Reading the interface of a minibinder against Cas2

The starting design is an 89-residue minibinder that lays its first and third helices against a largely helical, positively charged face of bacterial Cas2, a CRISPR-associated endoribonuclease.

Target sequence: MISENTKSFVVIAYDITDDKRRRKLAKFLEGYGDRVQYSVFEARLNKRQLMYVAGKIKRLIDEEEDSVRIYVLCNSCVEKIKVIGLGEIFELDFVYII

Starting design: GKPLTDEEILELFYSFSDPFDDLQENPNPTDEELQDLVRRFEYMRDRLAANAGVSASQPGYLDYFSPDDRDLFENIQREFRRFLRRYQQ

Every structure and outcome here comes from computation, and none has been measured.

The binder's Leu10, Phe13, Tyr14, Leu72 and Ile76 gather around the target's Tyr52. Acidic binder residues surround this patch: Asp6 and Asp69 pair with the target's Arg48, Glu11 with Arg59, Asp18 with Lys56 and Arg59, Asp21 with Lys56, Asp22 with Lys24, and Glu25 with Arg23. Each variant is compared with the parent sequence, meaning the best design so far.

Q: Do D6S, F13N and D18T, all in helix 1, undermine the parent sequence's predicted binding?

A: Yes, severely. Ser6 and Thr18 give up the salt bridges their aspartates made to the target's Arg48, Lys56 and Arg59. Asn13 still lies against the target's Tyr52, but is smaller and more polar than phenylalanine. Lost charge pairing is a plausible cause, though no single replacement can be blamed.

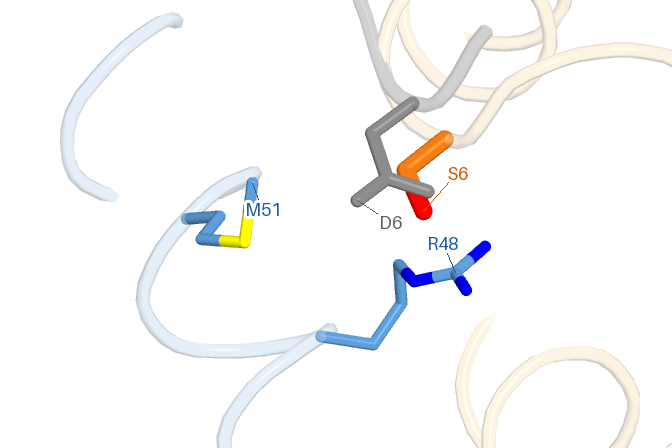
D6S beside the target's Arg48 and Met51, with the old side chain gray, the new one orange and target residues blue. The close-ups each come from a single predicted structure, whose polar contacts are dashed; some don't hold up in repeat predictions, and the text doesn't count them.

Q: The D68Q variant and the parent sequence are predicted to bind about equally. True or false?

A: True. In helix 3, Asp68 rests against the target's Asn46 and Arg48. Glutamine does too, adding hydrogen bonds to the target's Glu4 and the backbone of Arg48. These bring no clear gain, perhaps because exposed polar groups bond just as readily with water. The parent sequence stays.

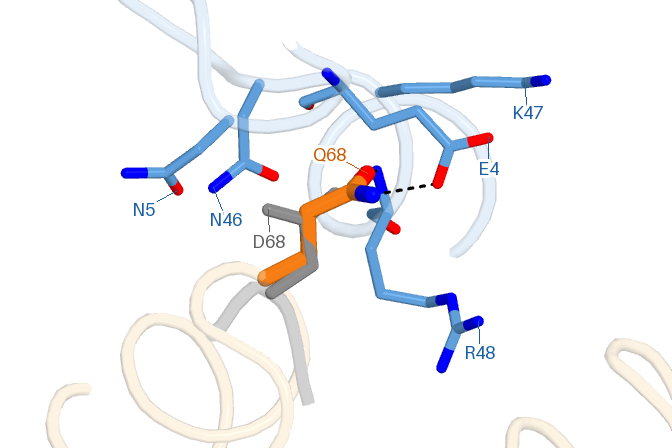
D68Q with the target's Glu4, Asn5, Asn46, Lys47 and Arg48.

Q: Were the binder to carry Q24I, how would it fare?

A: It is predicted to be on par with the parent sequence, which is retained. Gln24 in helix 1 leans on the target's Lys27, whereas isoleucine finds no lasting partner. Elsewhere, the binder's Asp71 picks up a hydrogen bond to the target's Gln49. The Lys27 contact appears dispensable.

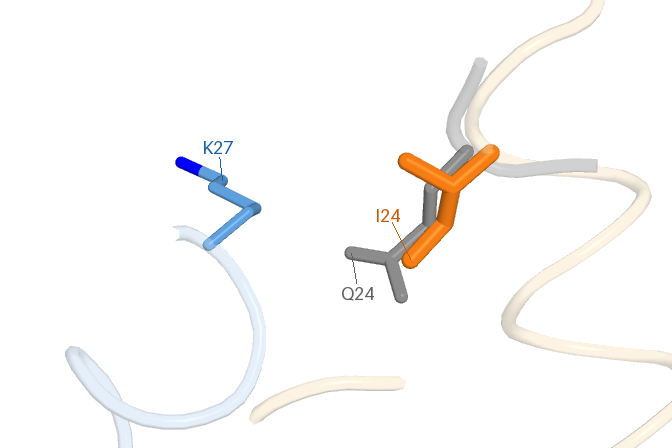
Q24I and the target's Lys27.

Q: Does combining D18M, Q24R and I76G undermine the parent sequence's modelled binding?

A: Yes, it does. Met18 lies along the target's Lys56, Arg59 and Leu60 but cannot form aspartate's salt bridges. Arg24 loses touch with the target's Lys27. Gly76 leaves the target's Tyr52 without its isoleucine neighbor, and glycine also tends to destabilize helices. Any of these could contribute.

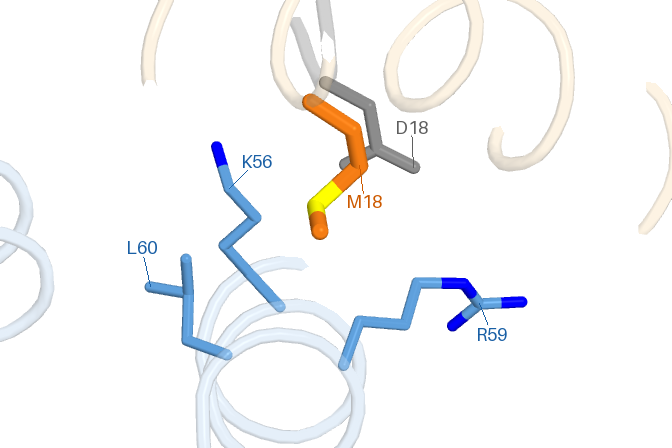
D18M with the target's Lys56, Arg59 and Leu60.

Q: D71E leaves predicted binding about where it was. True or false?

A: False; the variant is predicted to bind better. Asp71 in helix 3 only grazes the target's Asn46. Glutamate, one methylene longer, hydrogen-bonds to Asn46 and forms a salt bridge with the target's Lys7. Engaging these loop residues probably explains the gain, and D71E joins the parent sequence.

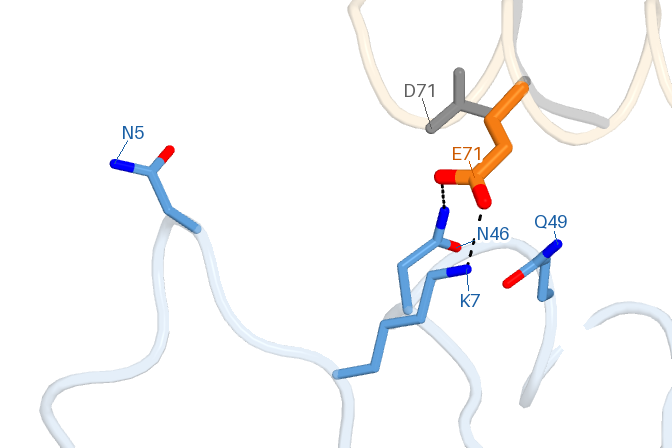
D71E with the target's Asn5, Lys7, Asn46 and Gln49.

Q: How would a binder carrying D21T compare with this new parent sequence?

A: It is predicted to bind better. In helix 1, Asp21's salt bridge to the target's Lys56 becomes a hydrogen bond from threonine. Nearby, the binder's Tyr14 gains a hydrogen bond to the Lys56 backbone, and Ser17 settles against the target's Tyr52. Since the binder's Asp18 already pairs with Lys56, a second charge may matter less than a closer fit. D21T is carried forward.

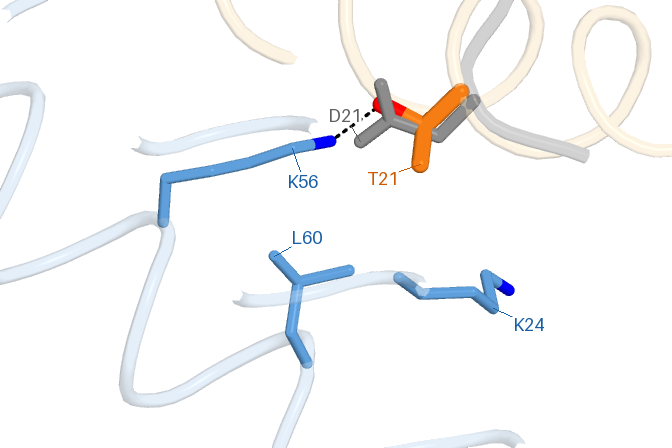
D21T with the target's Lys24, Lys56 and Leu60.

Q: Does I76M undermine what the parent sequence does well?

A: No, it keeps pace in the predictions. Methionine sits against the target's Tyr52 from helix 3, as isoleucine does, although the binder's Leu72 loses contact with the target's Arg48. Either hydrophobic side chain seems adequate, and Ile76 stays.

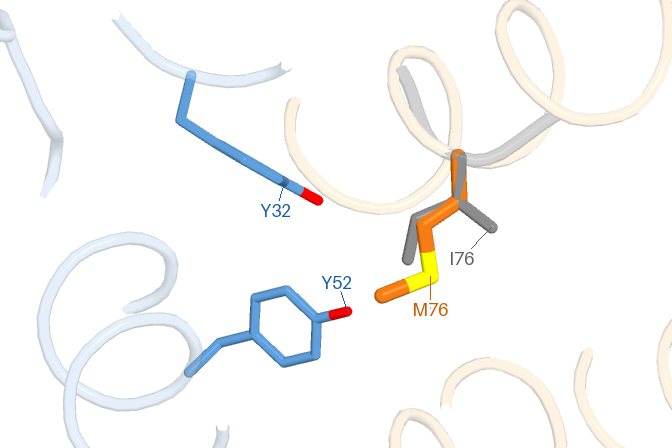
I76M with the target's Tyr32 and Tyr52.

Q: With D18T alone, the variant and the parent sequence are expected to bind about equally. True or false?

A: False; predicted binding is far worse. Asp18 bridges the target's Lys56 and Arg59, while neutral threonine hardly reaches either. The binder's Tyr14 and Ser17 each lose a hydrogen bond to Lys56 as well. So the exchange that helps at position 21 hurts one helical turn away, and it could account for much of the first variant's decline.

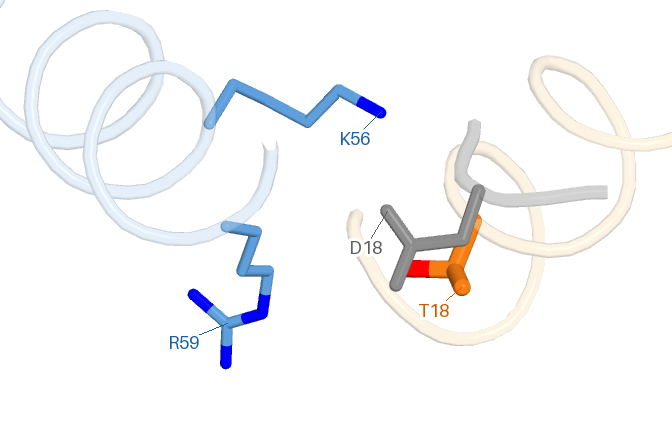
D18T with the target's Lys56 and Arg59.

Q: Suppose the binder carries L12A, Y14L and E71D. How does it fare?

A: It is expected to do worse than the parent sequence. Binder position 12 has no stable target contact either way. Leu14 still meets the target's Tyr52, Lys56 and Arg59, but loses Gly55 and tyrosine's hydrogen bonds to the target backbone. Asp71 keeps the Lys7 salt bridge in this model, so glutamate's length is not essential for that contact. The missing ring at position 14 is a reasonable suspect, but is not tested alone.

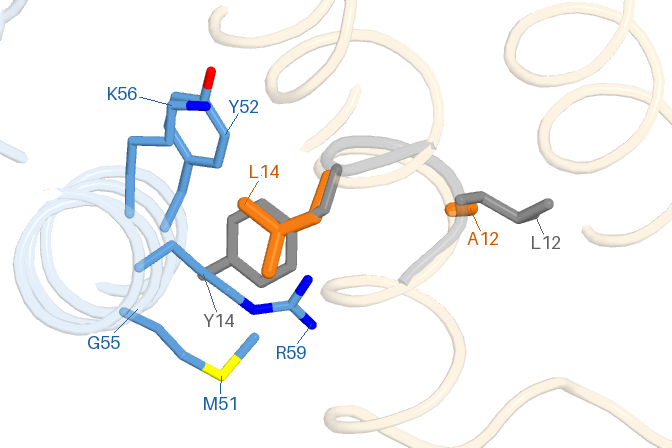
Y14L and L12A with the target's Met51, Tyr52, Gly55, Lys56 and Arg59.

Q: Do L10R, Y14M and E25D undermine the parent sequence's predicted hold on the target?

A: Yes, by a wide margin. Arg10 keeps leucine's contact with the target's Met51 but loses Tyr52, and brings positive charge to an already positive face. Met14 covers Tyr52 and Gly55 without reaching Lys56 or Arg59. Asp25 pairs with the target's Lys24 instead of Arg23. Thinner packing around Tyr52 may be the cost, though the effects cannot be separated.

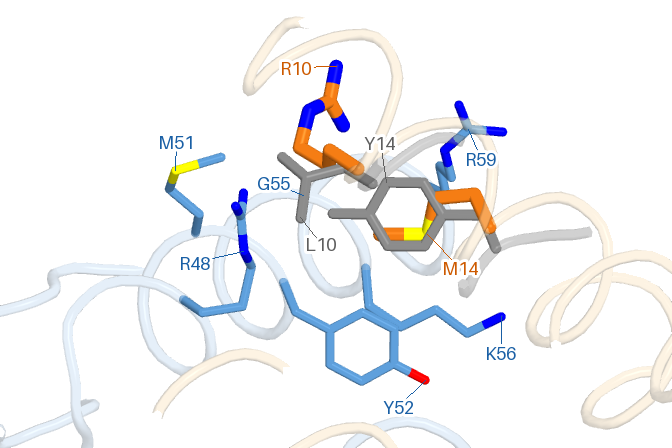
Y14M and L10R with the target's Arg48, Met51, Tyr52, Gly55, Lys56 and Arg59.

Q: The D18Y variant matches the parent sequence in modelled binding. True or false?

A: False; it is predicted to bind much worse. Tyrosine lies against the target's Lys56 and Arg59, but aspartate's salt bridges are gone, as is the one from the binder's Glu11 to Arg59. Aromatic rings can interact favorably with cations, yet here that seems a poor substitute for a carboxylate.

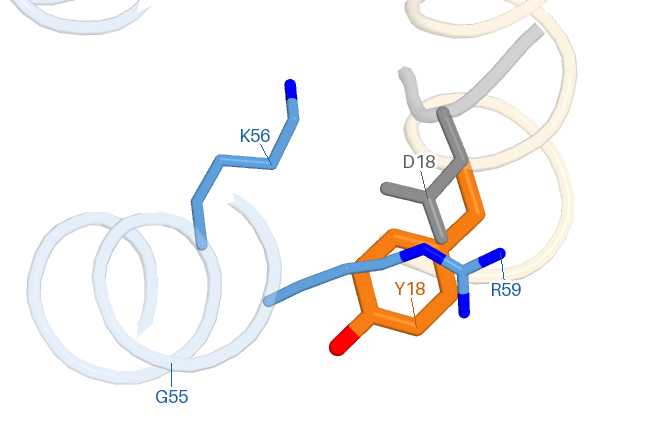
D18Y with the target's Gly55, Lys56 and Arg59.

Q: Were the binder to carry D69Q, what would we expect?

A: Its predicted binding is weaker than the parent sequence's. Asp69 in helix 3 forms a salt bridge with the target's Arg48, whereas glutamine merely rests against it. In helix 1, Ile9 also loses contact with Arg48, and Asp6 with the target's Met51. The charge may hold that arginine where both helices can meet it.

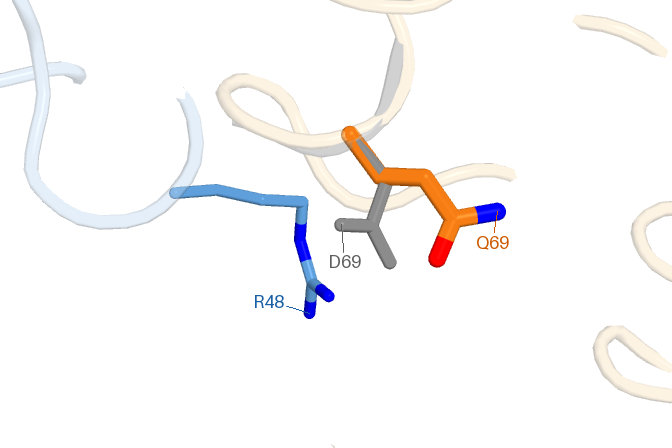
D69Q and the target's Arg48.

Q: Does D18F undermine what the parent sequence achieves?

A: Yes, predicted binding falls sharply. Phenylalanine touches the target's Lys56 and Arg59 with no charge to offer them. Its resemblance to the tyrosine result suggests that the hydroxyl is not the issue, and that packing cannot replace aspartate's salt bridges.

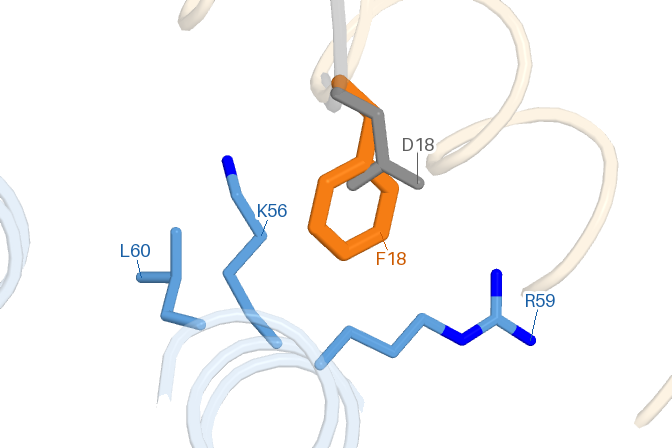
D18F with the target's Lys56, Arg59 and Leu60.

Q: The D18E variant and the parent sequence should bind about equally in the model. True or false?

A: False; the variant is predicted to bind worse, though the drop is smaller than with threonine or the aromatic rings. Glutamate keeps the salt bridge to the target's Lys56 but only lies alongside Arg59, and the binder's Tyr14 and Ser17 each lose a hydrogen bond to Lys56. This site appears to select for length as well as charge.

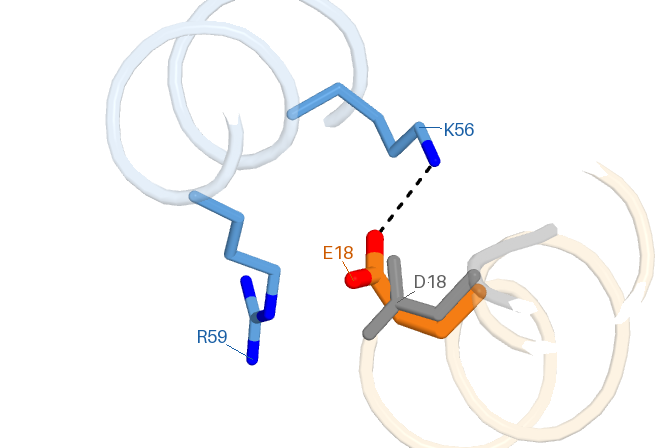
D18E with the target's Lys56 and Arg59.

Q: How would the binder fare with D22E?

A: It is expected to stay level with the parent sequence. At this helix 1 position, either acid forms a salt bridge with the target's Lys24. A single flexible lysine can presumably adjust to the extra length. Asp22 is retained.

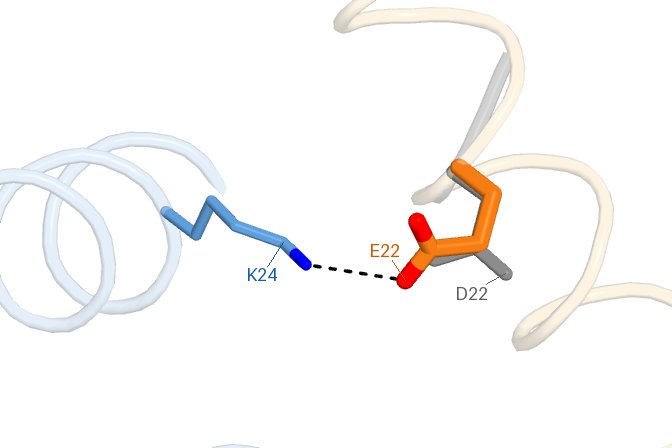
D22E and the target's Lys24.

Q: Do L12A, Y14F and E79Q undermine the parent sequence's predicted binding?

A: No, they build on it, and all three are carried forward. Ala12, like leucine, has no regular target partner. Phe14 gives up tyrosine's hydrogen bonds but preserves its packing against the target's Tyr52, Gly55, Lys56 and Arg59. In helix 3, Glu79 only brushes the target's Gly31, while Gln79 hydrogen-bonds to Tyr32. The credit cannot be divided, but comparison with the leucine and methionine variants suggests that the ring at position 14 matters more than its hydroxyl.

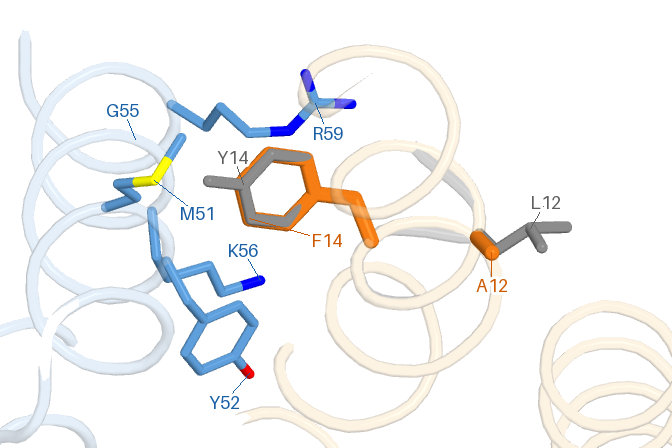
Y14F and L12A with the target's Met51, Tyr52, Gly55, Lys56 and Arg59.

Q: A variant with E11D, E25Y and D69N is predicted to bind about as well as the updated parent sequence. True or false?

A: False; predicted binding is worse. Binder position 11 by now has no persistent target contact with either acid. Tyr25 trades the salt bridge to the target's Arg23 for hydrogen bonds to the backbone of Arg23 and Lys24, and the binder's Asp22 loses its pairing with Lys24. Asn69 offers Arg48 a hydrogen bond in place of a salt bridge. Lost charge pairing would agree with D69Q, though no replacement is isolated.

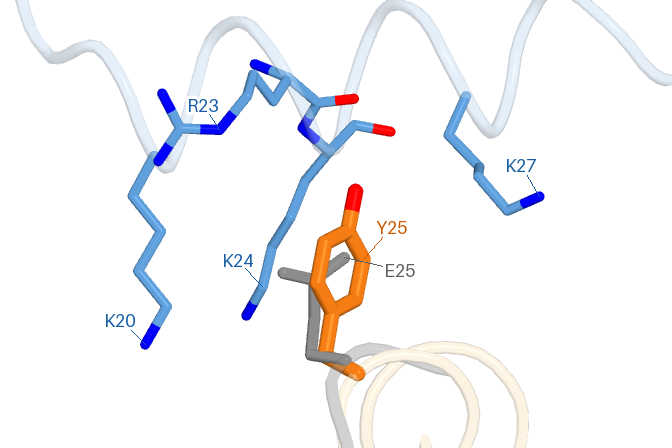
E25Y with the target's Lys20, Arg23, Lys24 and Lys27.

The best design overall carries L12A, Y14F, D21T, D71E and E79Q. It is predicted to bind far better than the starting design, with a confidently modelled interface.

Final design: GKPLTDEEILEAFFSFSDPFTDLQENPNPTDEELQDLVRRFEYMRDRLAANAGVSASQPGYLDYFSPDDRELFENIQRQFRRFLRRYQQ

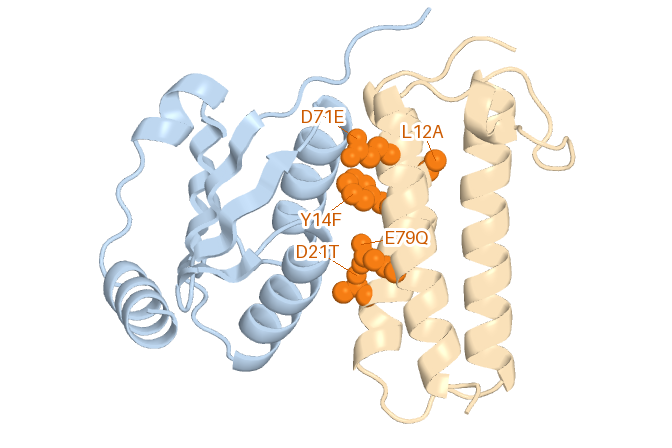
The final complex, with the target pale blue, the binder pale orange and side chains that differ from the start as orange spheres.

What does this target want from a binder? The predictions favor a hydrophobic patch around its Tyr52, supplied by the binder's Leu10, Phe13, Phe14, Leu72 and Ile76. An aromatic ring appears preferable at position 14, and methionine is tolerated at 76.

Around that patch, they favor precisely placed acids. Above all, that means Asp18 for the target's Lys56 and Arg59, then Asp69 for Arg48 and Glu71 for Lys7 and Asn46. The best design also keeps Asp6 against Arg48, Glu25 against Arg23, and an acid at 22, where either length serves. Neutral hydrogen bonders have a place too: Ser17 and Thr21 meet the target's Lys56, and Asn75 and Gln79 meet Tyr32. Binder positions 24 and 68 appear more forgiving.

The predictions argue against replacing Asp18, even with glutamate, and against neutralizing Asp69. Less certainly, they discourage losing the ring at 14 or putting charged residues or glycine into the hydrophobic patch.